Designing a nanobody against a nitrite reductase small subunit

The target is the small subunit of an NAD(P)H nitrite reductase from an unclassified Rhodococcus, or possibly one domain of it.

Target sequence: MSVIDVRIAKLASERLEWTSVCSLSHLITGRGVAVLRSGEQGALFGLVDGTLRAVSNFDLYGCAAVISRGLVGDRKGEPIVLSPFLKQAFSLIDGRALDDESVSLPVYEVYVWAGVVQVRSTGCVVETAS

The binder is a 122-residue nanobody, numbered sequentially along its chain.

Starting sequence: QVQLVESGGGLVQAGGSLRLSCAASGRTFSINQMGWFRQAPGKERDIVAAIRWGDGKTYYADSVKGRFTISRDNAKNTVYLQMNSLKPEDTAVYYCNALWRPGGGISYYVSWGQGTQVTVSS

Backbone model:
């Protein structure tokens, strides 16, 4: 996997900050990209259906930042990633471990502008954007 | 899924013009933005221009500012790229791109067209 150029964008808001993390053209469908945001490592995925999802790259079961190298798939239509260490399945929608309800990965919001992918920490997800 | 169909590519002499079109089609969706990327042989696919649907905000790569104009037809879910004063360096496969949402959804989807060849002879 190529090193991803990271652009740090300054947001003018005192709210959640968007961080530029890679070019959209660097995403390969079905493969993860490790990205850096404010000292945290995320895993960014472009899925077959065209969605972009981002979760923490840290696999709590394996104690390693490896989620971006996991295998992408689905269970009953829900997109998942299998950690390469112990084959734990995590939802790419909400980060939960499908086989252990007590474990979840942090999830990031994803946006794109002018070919640049941006992420931020999940706050309240609001369906008012239209 | 939104499908993107490009048209308008071809061979043109330096100094000439071409107009690319890209129509988005599919069931119940709303476009957030559309744009054009290009990929020359041996190079990465790079952004050329983008337009945001809600407010019409545009972006242009420095190499095309003043020569290319992106525009949209909201009723037809179509984006256009007017390319004037073409140079041999503009030779590339041009790809249409869309960021969109299905009705009722909160997640953005990315779609790419299959690409259209633009060749500018000197």

The site on the target spans a short helix from Leu24 to His26, a loop and strand from Asp49 to Arg53, and a strand and loop from Val110 to Gly115. All structures and binding changes here are computed predictions, not measurements. Each round makes its swaps in the parent sequence, the best binder so far, and is judged against it.

Q: Is swapping alanine 50 to valine, tyrosine 109 to leucine and valine 110 to aspartate predicted to enhance affinity, reduce it or be neutral?

A: The prediction is reduced affinity. In the parent, CDR2's Ala50 rests against target Trp113 and Ala114, while CDR3's Tyr109 covers target Asp49 through Thr51 and its Val110 meets target Leu24 and Leu52. The variant cannot be placed reliably. A charge beside those leucines is a plausible culprit, but the swaps are not separated.

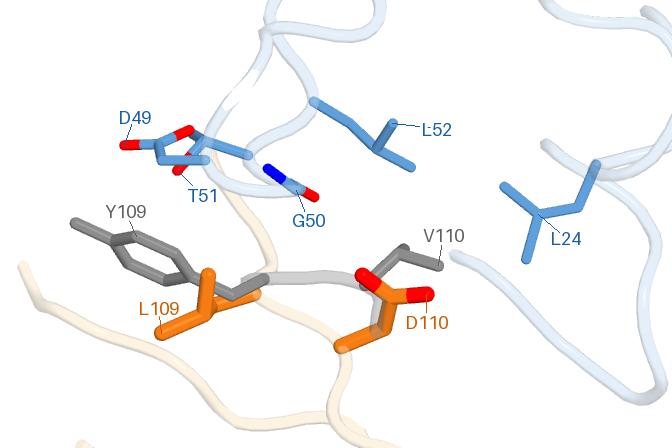
Tyrosine 109 to leucine and valine 110 to aspartate near target Leu24, Asp49, Thr51 and Leu52, with old side chains gray, new ones orange and target residues blue. Dashes in these pictures mark polar contacts in a single prediction; some don't hold up in repeat predictions, and the text doesn't count them.

Q: With glutamine 33 to alanine and arginine 101 to lysine, is modelled binding tightened or loosened?

A: Greatly loosened, by the look of it. CDR1's Gln33 hydrogen-bonds to the target backbone at Val112 and Ala114, which alanine's side chain cannot do. CDR3's Arg101 has no consistent target contact. With no trustworthy structure for the variant, neither swap can take the blame alone.

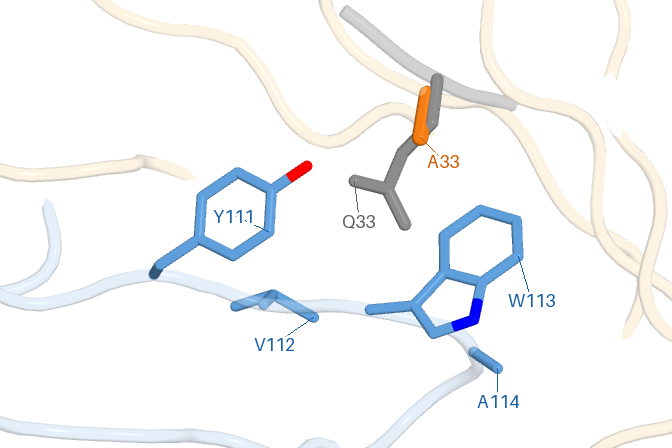
Glutamine 33 to alanine, overlaid on the parent's pose, beside target Tyr111 through Ala114.

Q: Is predicted binding impaired by arginine 52 to glutamine?

A: Yes, it is predicted to be impaired. CDR2's Arg52 lies against target Trp113. Glutamine instead touches target Tyr111 and hydrogen-bonds to the backbone of target Val110, as the whole binder shifts. The new bond apparently does not make up for leaving the tryptophan.

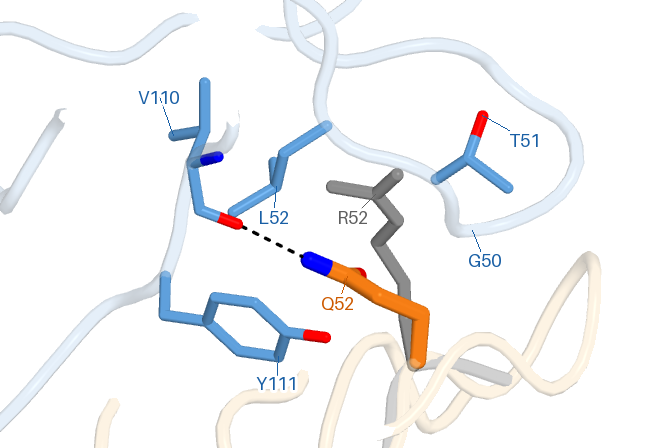
Arginine 52 to glutamine near target Val110 and Tyr111, with the parent overlaid on the new pose.

Q: What is the expected impact of arginine 52 to leucine on binding strength?

A: Expected strength falls sharply, and the binder's placement becomes uncertain. Greasiness alone evidently does not satisfy target Trp113 here. Arginine's long reach and flat, positive tip, which suits an aromatic ring, may be what matters.

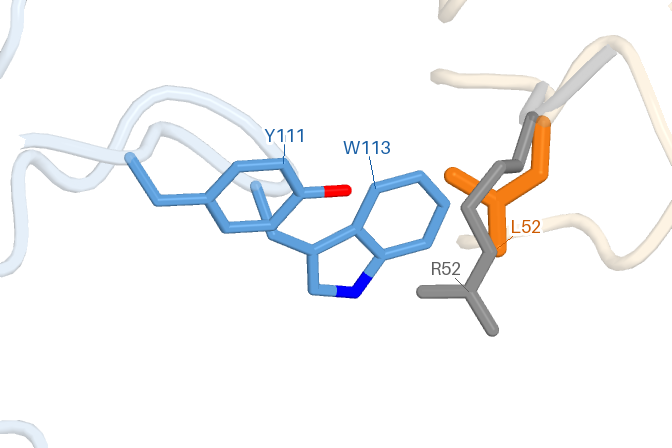
Arginine 52 to leucine, overlaid on the parent's pose, beside target Tyr111 and Trp113.

Q: Will tyrosine 109 to threonine and valine 110 to alanine let the binder engage the target more strongly in the model?

A: Yes, more strongly, as modelled, and this becomes the parent sequence. Thr109 gives up target Asp49 but stays against Gly50 and Thr51, adding a hydrogen bond to the latter. Ala110 loses target Leu52 while keeping Leu24 and its backbone bond to Gly50. Smaller side chains may let CDR3 sit more comfortably, though the credit belongs to the pair.

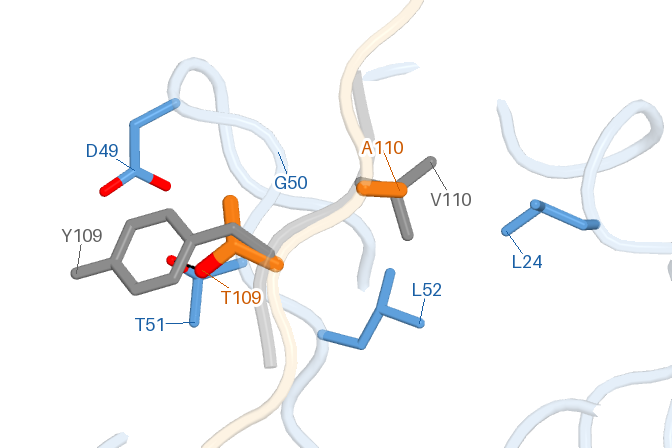
Tyrosine 109 to threonine and valine 110 to alanine beside target Leu24 and Asp49 through Leu52.

Q: How would you classify the predicted affinity effect of asparagine 32 to isoleucine, lysine 57 to serine and alanine 110 to phenylalanine?

A: Strongly affinity-reducing, in the prediction. CDR1's Asn32 only grazes target Tyr111 and Val112, CDR2's Lys57 leans on target Trp113, and Ala110 sits by target Leu24. No dependable arrangement emerges for the variant, so crowding at 110 and shortening at 57 are only suspects.

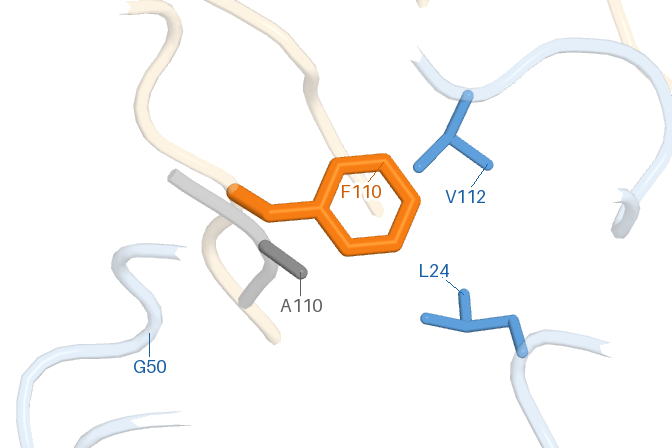
Alanine 110 to phenylalanine near target Leu24, Gly50 and Val112.

Q: Do threonine 109 to tyrosine and alanine 110 to phenylalanine tighten or loosen predicted binding?

A: They are predicted to loosen it greatly. Tyr109 regains target Asp49 but loses the hydrogen bond to Thr51, and Phe110 keeps alanine's partners without adding any. The binder gains contacts at target Tyr111, yet its framework residues Phe37 and Arg45 no longer press against target Ser25. The added bulk seems to disturb the wider fit.

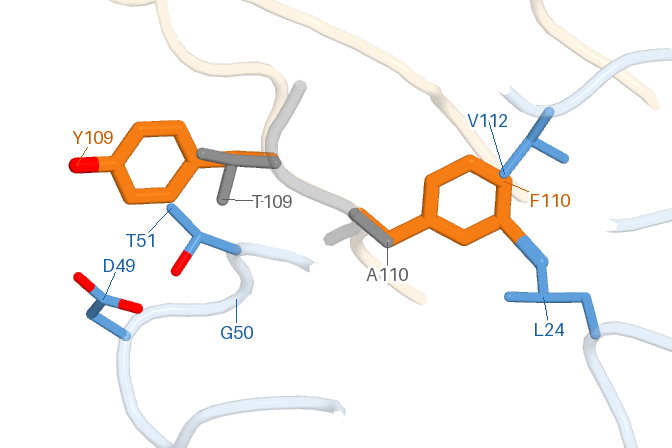
Threonine 109 to tyrosine and alanine 110 to phenylalanine near target Leu24, Gly50 and Thr51.

Q: Is modelled binding impaired by tyrosine 59 to phenylalanine?

A: No, modelled binding is preserved, and the parent stays. Either ring at this CDR2 position lies against target Trp113 and Ala114, so the hydroxyl appears dispensable.

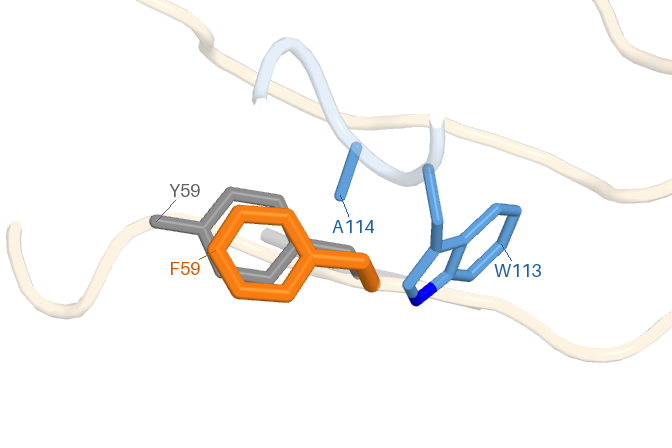
Tyrosine 59 to phenylalanine beside target Trp113 and Ala114.

Q: What does leucine 99 to glutamate do to predicted binding strength?

A: Predicted strength drops steeply. This CDR3 position touches target Val112 before and after, but now offers a charge to a hydrocarbon side chain, probably a costly mismatch. Binder Ile106 finds new contacts, while Phe37 and Arg45 lose their snug fit with target Ser25.

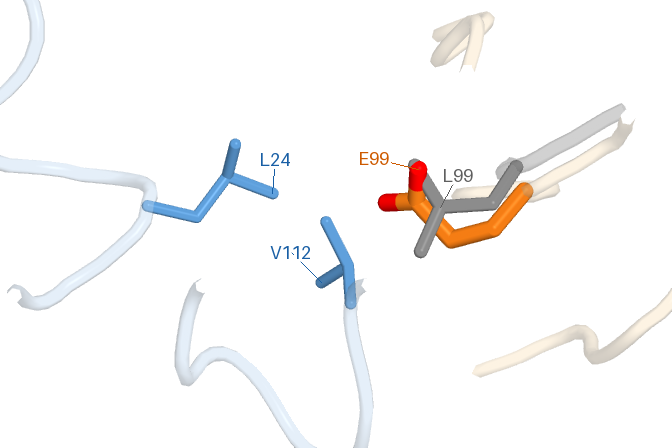
Leucine 99 to glutamate near target Leu24 and Val112.

Q: Will arginine 52 to serine, tyrosine 59 to valine and threonine 109 to glycine give stronger modelled engagement?

A: No, the model has it engaging less strongly. Ser52 and Val59 still reach target Trp113, with less surface to offer. Gly109 only brushes target Gly50 and Thr51, where binder Trp100 now makes contact. The hydrogen bond from binder Ser107 to target Arg53 also goes. Any of these trims could contribute.

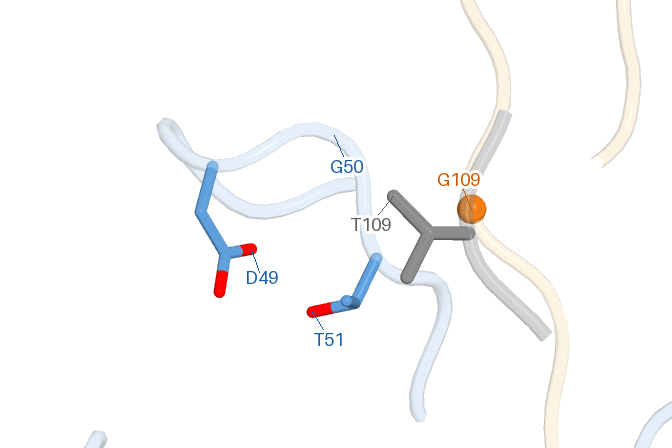
Threonine 109 to glycine beside target Asp49, Gly50 and Thr51.

Q: Is glutamine 33 to serine expected to be affinity-enhancing, affinity-reducing or neutral?

A: It is expected to be neutral, so the parent is kept. Serine still touches target Trp113 but drops glutamine's bonds to the target backbone. Binder Tyr108 now hydrogen-bonds to the backbone of target Val112, perhaps compensating. Losing glutamine's bonds therefore cannot by itself explain the earlier result with alanine.

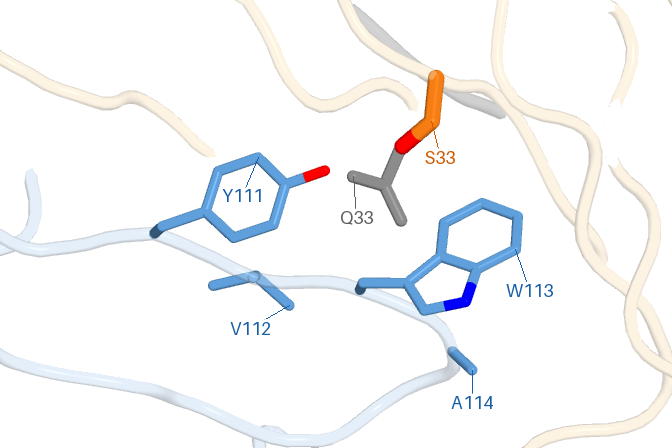
Glutamine 33 to serine beside target Tyr111 through Ala114.

Q: With tyrosine 108 to leucine, is predicted binding tightened or loosened?

A: Tightened, going by the prediction, and the swap is carried forward. This CDR3 position keeps its backbone hydrogen bond with target Leu52, and leucine adds contact with target Tyr111 and Val112. Binder Ile47 also reaches target Gly115. A compact, nonpolar side chain seems to fit here better than a ring.

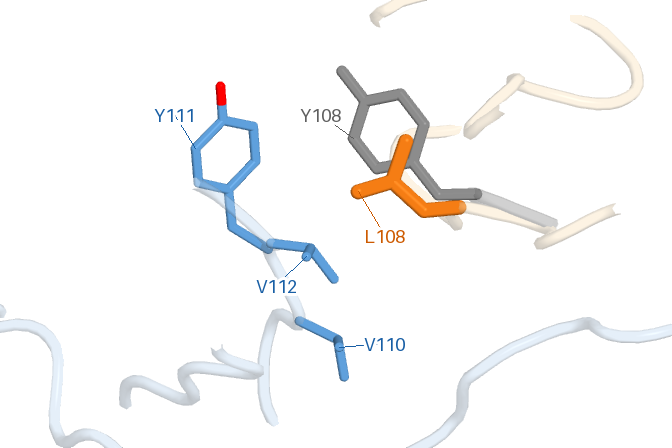
Tyrosine 108 to leucine beside target Val110, Tyr111 and Val112.

Q: Is expected binding impaired by isoleucine 51 to methionine, threonine 109 to leucine and alanine 110 to tyrosine?

A: Yes, impairment is expected. CDR2's position 51 hardly reaches target Trp113 either way, and Leu109 lacks threonine's hydrogen bond. Tyr110 extends beyond target Leu24 to Leu27, Gly46, Gly50 and Leu52, but binder Glu44 loses its close fit with target His26, and Ser107 its bond to target Arg53. More contact in one spot may come at a price elsewhere.

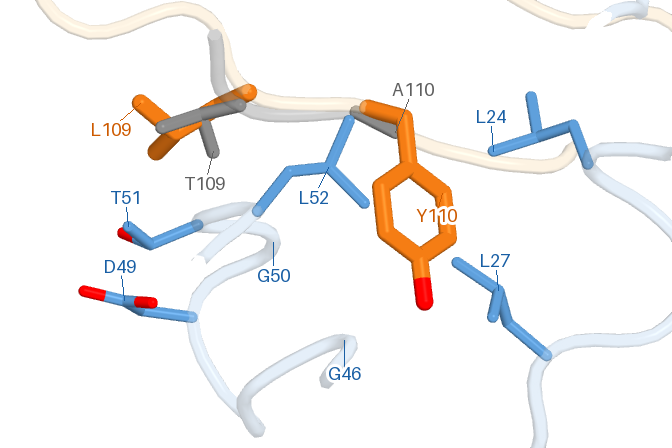
Threonine 109 to leucine and alanine 110 to tyrosine among target Leu24, Leu27, Gly46, Thr51 and Leu52.

Q: What is the computed impact of asparagine 32 to tyrosine and leucine 108 to tyrosine?

A: Computed binding strength decreases. Tyr32 makes firmer contact with target Tyr111 than asparagine does, while Tyr108 keeps target Tyr111 and the backbone bond but loses target Val112. This agrees with a preference for leucine at 108, although the swap at 32 could also count.

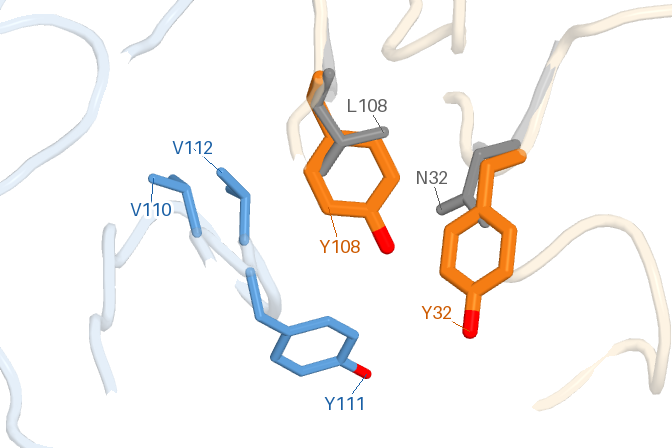
Asparagine 32 to tyrosine and leucine 108 to tyrosine near target Val110, Tyr111 and Val112.

Q: Will isoleucine 51 to arginine, leucine 99 to isoleucine and threonine 109 to isoleucine strengthen predicted engagement?

A: Yes, stronger engagement is predicted, and all three enter the parent sequence. Arg51 remains marginal to target Trp113. Ile99 keeps target Val112 but leaves Leu24, and Ile109 covers target Gly50 and Thr51 without a hydrogen bond. Binder Gln33 regains a bond to the backbone of target Ala114, while Leu108 loses target Val112. These contacts do not clearly explain the gain or single out a swap.

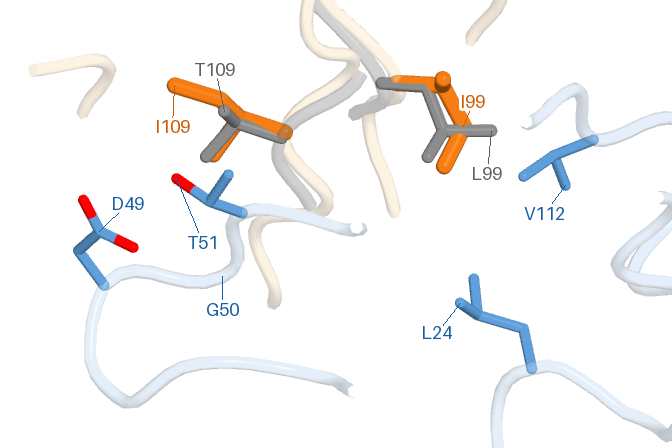
Leucine 99 to isoleucine and threonine 109 to isoleucine near target Leu24, Gly50, Thr51 and Val112.

Q: How would you classify lysine 57 to leucine with tyrosine 59 to phenylalanine for predicted affinity?

A: Neutral, by prediction, leaving the parent in place. Both positions keep target Trp113, and 59 keeps target Ala114. Lysine's hydrocarbon stem, more than its charge, probably supplies the contact at 57.

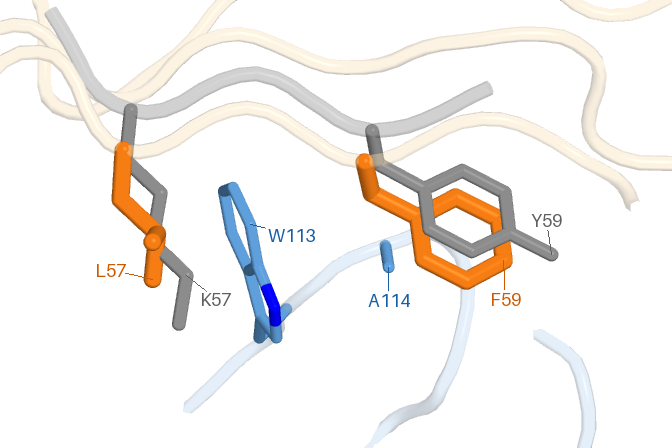
Lysine 57 to leucine and tyrosine 59 to phenylalanine beside target Trp113 and Ala114.

Q: With alanine 110 to leucine, is modelled binding tightened or loosened?

A: Loosened, by the look of the model. Leucine keeps target Leu24 and the backbone bond to Gly50, and adds Leu52. However, binder Glu44 moves its hydrogen bond from target His26 to Ser25, and Gln33 loses its bond to target Ala114. This lone swap is the clearest sign that bulk at 110 unsettles the interface.

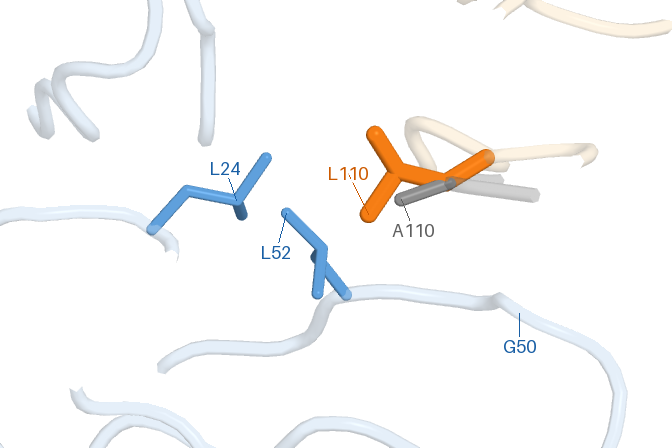
Alanine 110 to leucine beside target Leu24, Gly50 and Leu52.

The best design overall comes from round 15. It differs from the start by Arg51, Ile99, Leu108, Ile109 and Ala110, and is predicted to bind far better, with a confidently modelled interface.

Final sequence: QVQLVESGGGLVQAGGSLRLSCAASGRTFSINQMGWFRQAPGKERDIVAARRWGDGKTYYADSVKGRFTISRDNAKNTVYLQMNSLKPEDTAVYYCNAIWRPGGGISLIASWGQGTQVTVSS

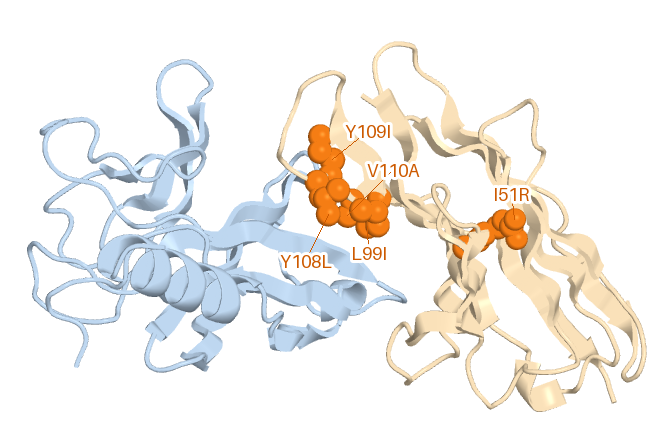
The whole final complex, with the target pale blue, the binder pale orange and side chains that differ from the start as orange spheres.

The predictions favor a CDR3 whose backbone bonds to target Gly50 and Leu52 and whose side chains stay modest: leucine at 108 against target Tyr111, a compact branched residue such as isoleucine or threonine at 109, and alanine at 110 by target Leu24. Binder position 99 does best with a nonpolar side chain facing target Val112.

Around target Trp113, they favor keeping binder Arg52, with a ring at 59 and lysine or leucine at 57. Position 33 accepts glutamine or serine. The framework completes the modelled interface, with binder Phe37, Glu44, Arg45 and Trp112 against the target's short helix, though these are never varied.

The predictions disfavor replacing binder Arg52, putting a negative charge at 99, and adding bulk at 110, even when the larger side chain touches more of the target.